Client: Which surface of the target does my minibinder cover? The target is a carboxypeptidase regulatory-like domain-containing protein from Adhaeretor mobilis.

Target sequence: MGCGQFAALALLLAVFGGCAEEVRNPNGRVLVTGEVQYNGKPLTGGSASFAVADNRRRKSRGLIKPDGTFIITNVPMGAVVISIETDSMYYGARDMYVEIPKKYTSYDTSGFTGEVKEEDNHFVLKLVDE

Starting binder: DFFIIIIFLFNPDMIFFIFYLLFRRFLRRRRRRERRRRNRERRRRILQEIMQEGNQDFYQYMQRRFEQADDEEDDEDDQNNIQMLLYYLQLQQ

In silico complex, binder last:
């Protein structure tokens, strides 16, 4: 029995298992578009963040344009939770800063959830004053 | 089953060659990741240096964002931080 050949096979399988990172599912991240409104008007800056509900380390974030729209590439598919922040405006463009209720800045309190699918992902996020 | 049968027919020299190719590929990926990490760090230092006289609160904020992305080894978030930095630099002009 060639024990060296079986050990090499097991090592190959372990390396292929590690090499699954190359196959780590480019199909598992997709394009998401959307728009953010605050009190019925477009939110003019900040960022929107999408995280997988069961694994918050799998996330993606994109800037909100002045017209309130965002485009985020490589968003993980599945059930997601969404948060909105404008702290980036406070520090980067203070004169354009828009304060939003703190509840929207956390995935757990924002109330924004959804399903990111393989195609046709568009989200409308409506923020209102408390 | 079919894959196992093929490997069983290989002589030891072929198995050694396969391991050599896989190991070489692993080292290449590791060097690429290290180069990418060094490039990201250099880029951040350059951008920070350029903005040093600008808005210190903004650079501290972005530095925290870059550090968080590095701690999580999140290349996508690191790219988002670069885009955010460049966007707000344009606005400050």

Consultant: It covers a strand carrying the target's K59, R61 and L63, and a helical patch from D87 to A93. Binder acids face the basic residues, and aromatics lie on the patch. All structures and effects here come from computation, not experiment.

Client: What's the verdict on N80E/Y88H? Binder N80 hydrogen-bonds to the target's R61 backbone, and Y88 contacts target S88, M89, G92 and A93.

Consultant: Unfavourable, with much weaker predicted binding. No reliable pose emerges. Histidine may cover the patch poorly, but either edit could be responsible.

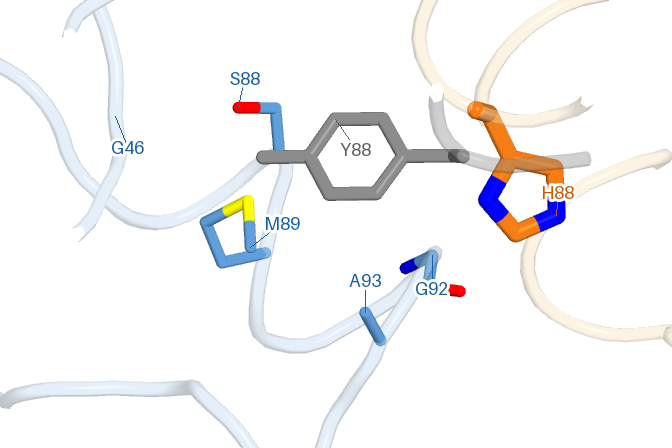
Y88H near target S88, M89, G92 and A93, with the old side chain gray, the new one orange and target residues blue. Here and below, any dashes link polar atoms that lie close in one sampled model; some don't hold up in repeat predictions, and the text doesn't count them.

Client: What's F8L/D57V likely to do? F8 grazes target Q5, and D57 rests on target Y91.

Consultant: Likely diminish binding greatly. The binder's placement becomes uncertain, leaving no contacts to explain why.

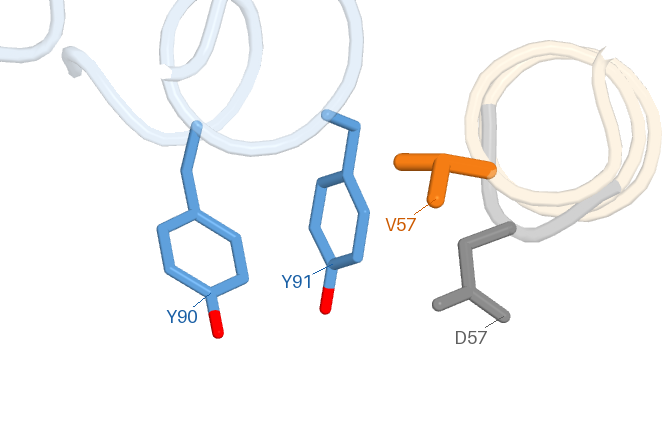
D57V overlaid on the baseline pose, beside target Y90 and Y91.

Client: If I drop E72F/Y87W, do I miss a better binder? E72 pairs with target K59, and Y87 lies against target L63.

Consultant: No, drop it; predicted binding declines steeply, with no dependable pose. Phenylalanine cannot form that salt bridge, and tryptophan may be too bulky.

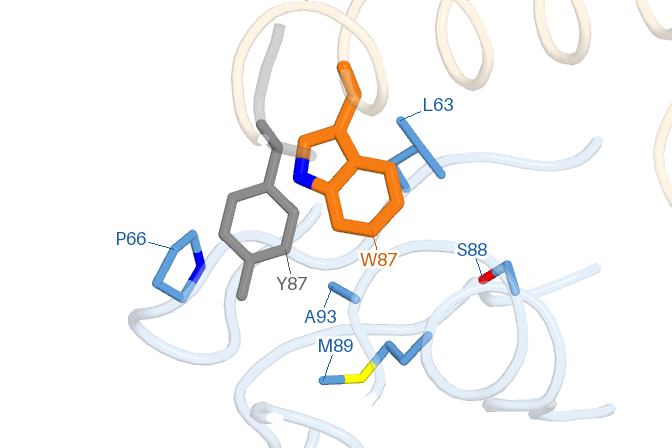
Y87W near target L63, P66 and M89.

Client: What's the binding verdict on F10L/E72L/D77K? F10 has no stable partner, while E72 and D77 pair with target K59 and R61.

Consultant: Unfavourable: far weaker in the model, which finds no convincing arrangement. Removing two acids and adding a lysine probably suits this basic strand badly.

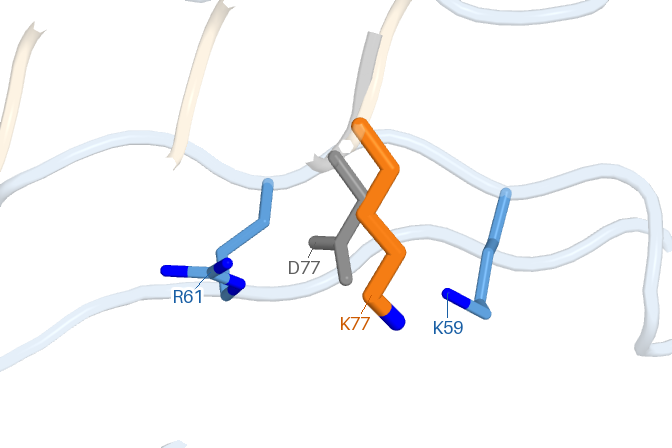
D77K overlaid on the baseline pose, near target K59 and R61.

Client: Is R29L/F58W/R65M worse than the baseline? Binder R29 makes no lasting contact, F58 covers target Y91 and G92, and R65 sits near the positive target R61.

Consultant: Yes, predicted to be much worse, with no settled pose. Any relief of charge repulsion is apparently outweighed.

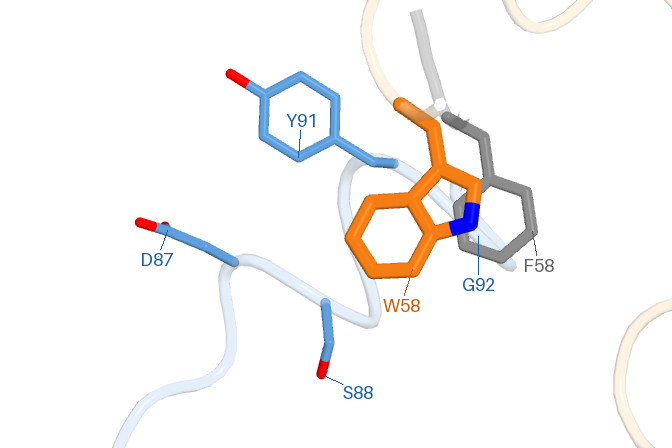
F58W overlaid on the baseline pose, near target Y91 and G92.

Client: Sort I18A/D57P/E76N: stronger, weaker or no change? I18 has no regular contact, D57 lies on target Y91, and E76 brushes target R29 and N74.

Consultant: Stronger, as predicted, so this becomes the baseline. The pose shifts, P57 rests on Y91, and N76 hydrogen-bonds to target S60, while A18 stays uninvolved. Proline's ring may suit the aromatic face, though no edit is isolated.

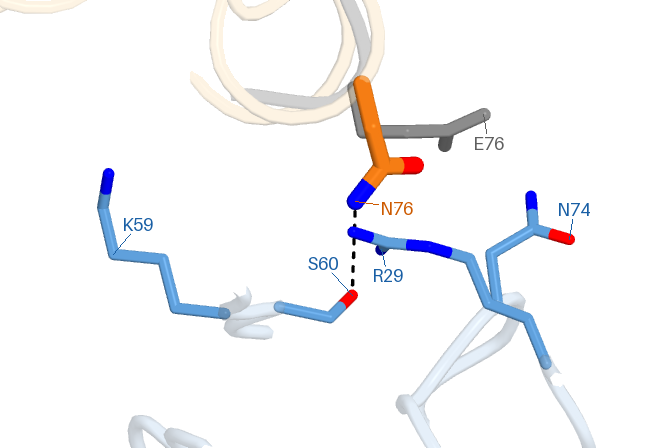
E76N near target R29, K59, S60 and N74.

Client: What's the verdict on P57V/R65K/D74K? P57 touches target Y91, R65 now touches target R61 and pairs with target E85, and D74 pairs with target K59.

Consultant: Unfavourable, with a large predicted loss and no trustworthy pose. Reversing a charge opposite K59 is one plausible cause.

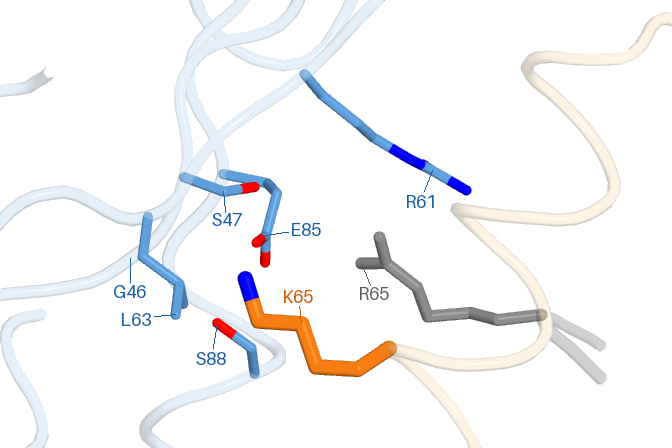
R65K overlaid on the baseline pose, near target S47, R61 and E85.

Client: What's D71E/Q83E likely to do? D71 has no steady partner, and Q83 skims target L63.

Consultant: Likely enhance binding greatly, and both edits join the baseline. E71 makes a backbone hydrogen bond with target R57, while E83 holds no contact. The binder repositions: R65 bonds to target S47, and E73 lies along target K59 and pairs with target R61. The E72 and D74 bridges to K59 go, as does N76's bond to S60. The gain may come from this new seating as a whole.

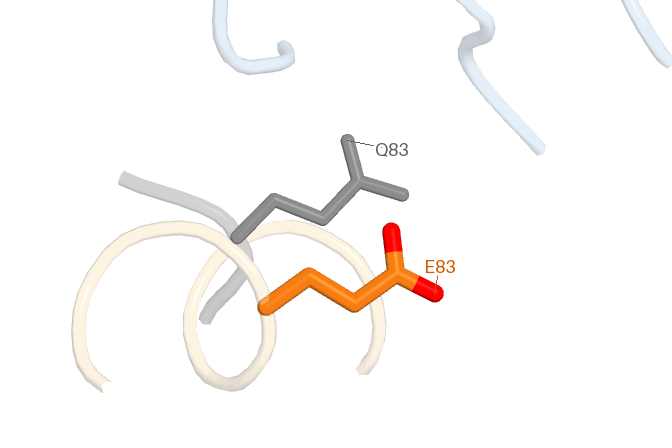
Q83E, with the old binder overlaid on the new pose and no target residue close enough to draw.

Client: Would dropping I7Y/D75Q/M84Q cost me a better binder? I7 has no regular contact, D75 grazes target R29 and N74, and M84 sits against target S47 and L63.

Consultant: No, predicted binding falls sharply. Q84 hydrogen-bonds to target S88 instead, and Y7 and Q75 hold nothing. The pose moves, losing R65's bond to S47 and E73's contacts. A polar amide probably replaces methionine poorly beside leucine.

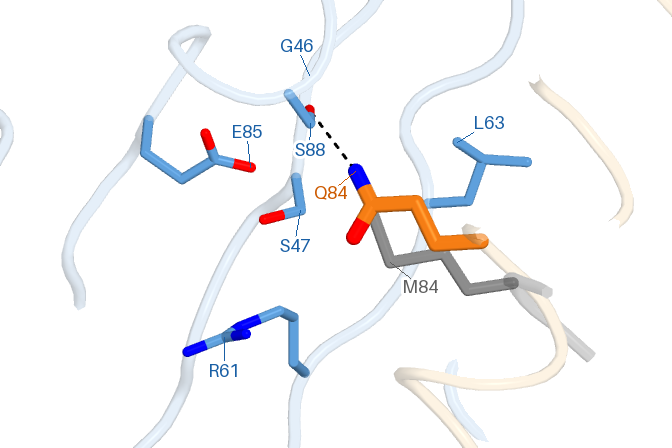
M84Q near target S47, L63 and S88.

Client: What's the binding verdict on L21A/N80H? L21 lacks a partner, whereas N80 now hydrogen-bonds to target S60, T73 and the R61 backbone.

Consultant: Unfavourable: weaker predicted binding. H80 lies against target R61, G62 and L63 without those bonds, perhaps because its ring cannot match the amide's geometry. Binder E72 and D74 return to target K59, while Y61 and R65 release target E85.

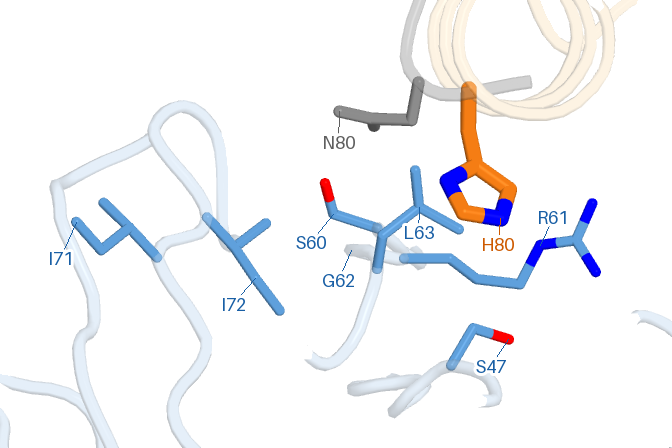
N80H near target S60, R61, G62 and L63.

Client: Is F17A/N80H worse than the baseline? F17 only brushes target L13, and N80 has that same network.

Consultant: Yes, predicted worse. A17 loses its touch, and H80 again trades hydrogen bonds for packing, with a similar shift. That suggests a shared cause, without isolating histidine.

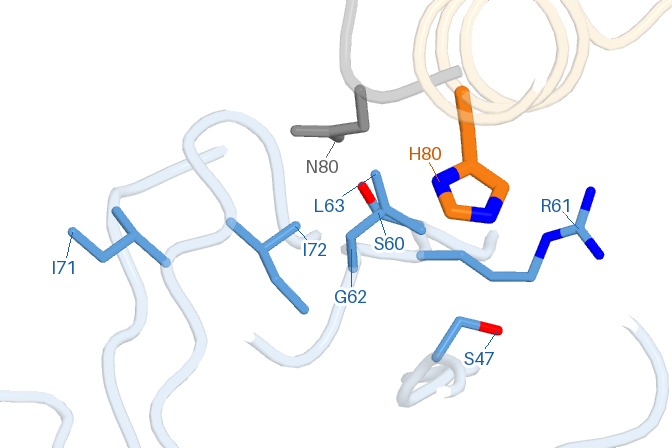
N80H beside target S60 through L63.

Client: Which bin takes E41R/Q52E: stronger, weaker or unchanged? Neither original residue holds on to the target.

Consultant: Much weaker, by prediction. The replacements make no contact either, yet binder Y61 and R65 lose target E85, and R65 loses S47. Local contacts don't explain this shift.

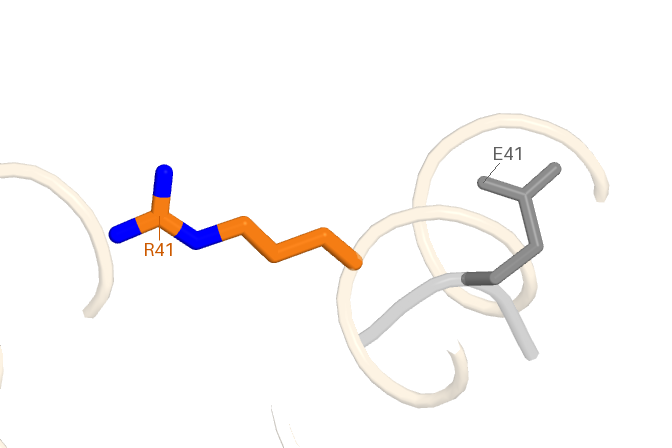
E41R, with the old binder overlaid on the new pose and no target residue within drawing range.

Client: What's the verdict on Y20R/F26E/Q63E? None has a stable target contact.

Consultant: Unfavourable, with weaker modelled binding. The new residues stay uninvolved, and the same E85 and S47 bonds go. Charging two aromatic positions might disturb the binder's own packing.

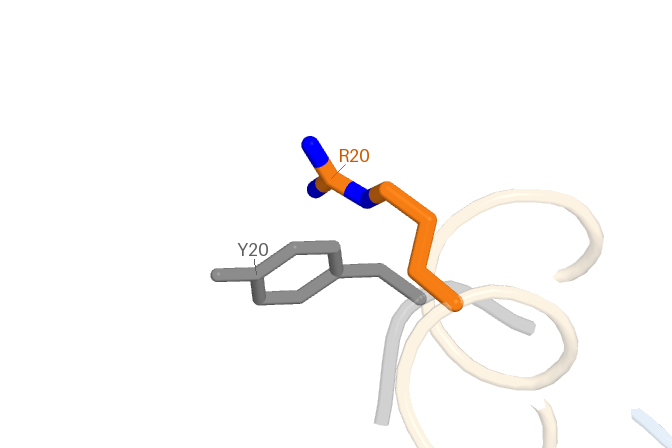
Y20R, with the old binder overlaid on the new pose and no target residue nearby.

Client: What's M14Q/F58L likely to do? M14 has no regular partner, and F58 covers target Y91 and G92.

Consultant: Likely diminish binding greatly. Q14 is uninvolved and L58 keeps both neighbours, but the E85 and S47 bonds break. Leucine may fill the patch less well, though M14Q could equally matter.

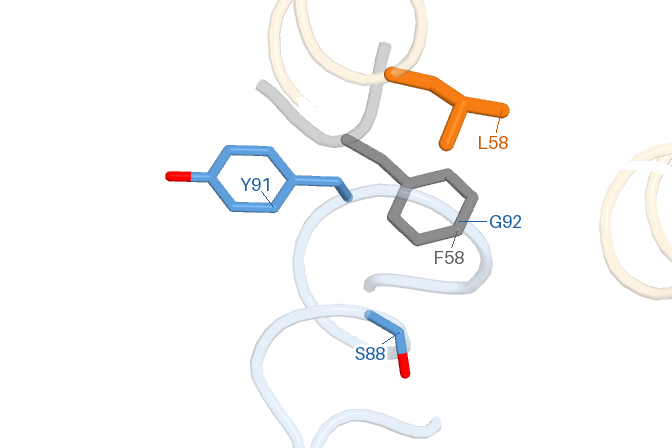
F58L near target S88, Y91 and G92.

Client: Can I drop M14Q/F17A/N80H without missing a better binder? M14 is unengaged, F17 grazes target L13, and N80 bonds to the target's strands.

Consultant: Yes, drop it; predicted binding declines. Q14 and A17 hold nothing, and H80 again lies on target R61, G62 and L63. Losing the Y61–E85 and R65–S47 bonds probably contributes.

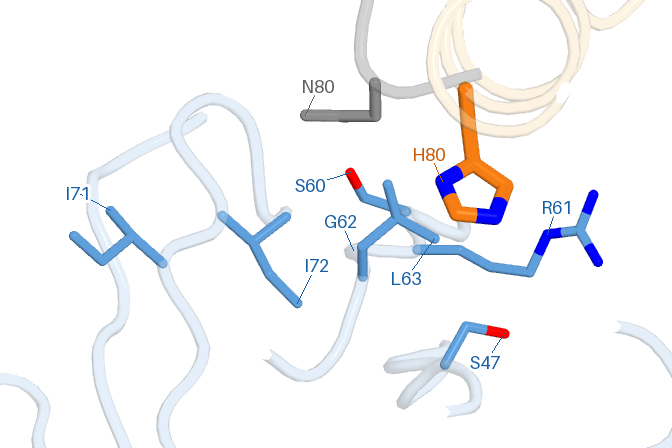
N80H with target R61, G62 and L63.

Client: What's the binding verdict on F17A/N55L? F17 skims target L13, and N55 skims target Y91 and G92.

Consultant: Unfavourable: far weaker in prediction. Neither replacement keeps contact. Binder D77 gains target R61, but R65 loses S47 and E85, and E71 loses R57. Such light original contacts hardly explain the shift.

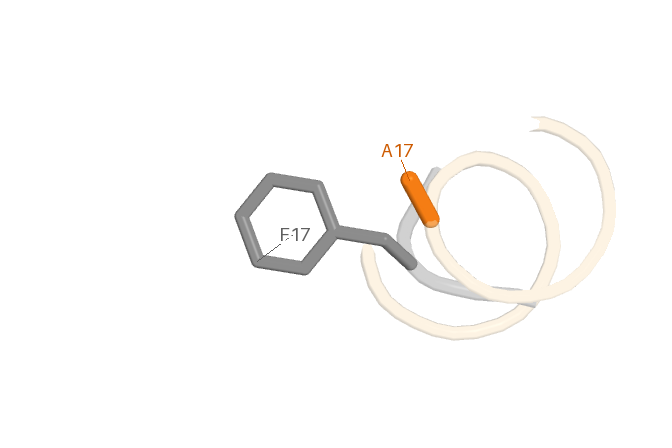
F17A, with the old binder overlaid on the new pose and no target residue close by.

Client: Is M14Q/F17A worse than the baseline? Again, M14 is unengaged and F17 brushes target L13.

Consultant: Yes, predicted far worse. A17 just reaches target F16, Q14 holds nothing, and the E85 and S47 bonds go, perhaps through altered packing of the first helix. This pair fares less badly with N80H included, so histidine is not uniformly harmful.

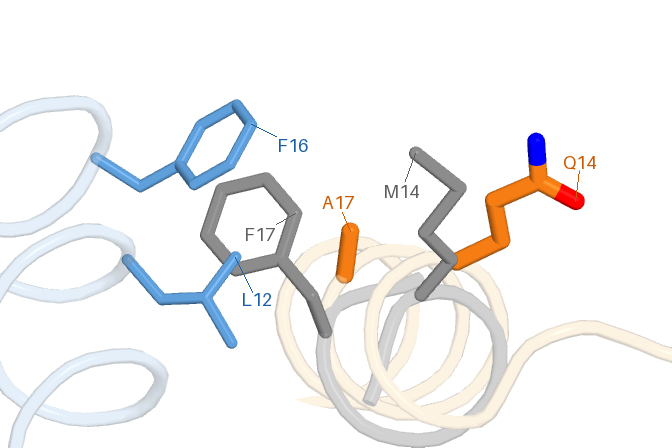
M14Q/F17A near target L12 and F16, with the old binder overlaid on the new pose.

Client: Which design comes out best overall?

Consultant: The one carrying I18A/D57P/D71E/E76N/Q83E. It has a confidently modelled interface and is predicted to bind far better than the start.

Final binder: DFFIIIIFLFNPDMIFFAFYLLFRRFLRRRRRRERRRRNRERRRRILQEIMQEGNQPFYQYMQRRFEQADEEEDDNDDQNNIEMLLYYLQLQQ

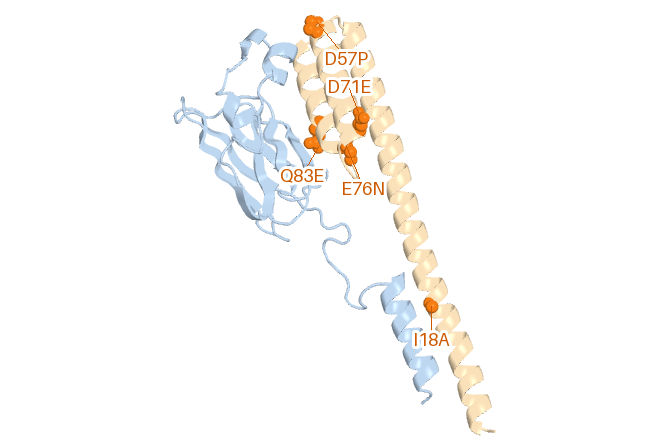
The final complex, with the target pale blue, the binder pale orange and side chains changed from the start as orange spheres.

Client: So what does this target want?

Consultant: The predictions favor aromatics at binder 58, 61 and 88 over the target's helical patch, with nonpolar packing from M84 and Y87 against target L63. They favor acids at binder 71 to 74, facing target R57, K59 and R61, and a hydrogen-bonding amide at 80 against target S60, R61 and T73. Binder Y61 and R65 reach target E85, and R65 also bonds to S47, a bond repeatedly lost in weaker variants.

They argue against lysines in the acidic loop, removing acids that face the basic strand, a polar residue at 84, and assuming that first-helix positions are free to change. Every variant combines edits, so these preferences remain inferences.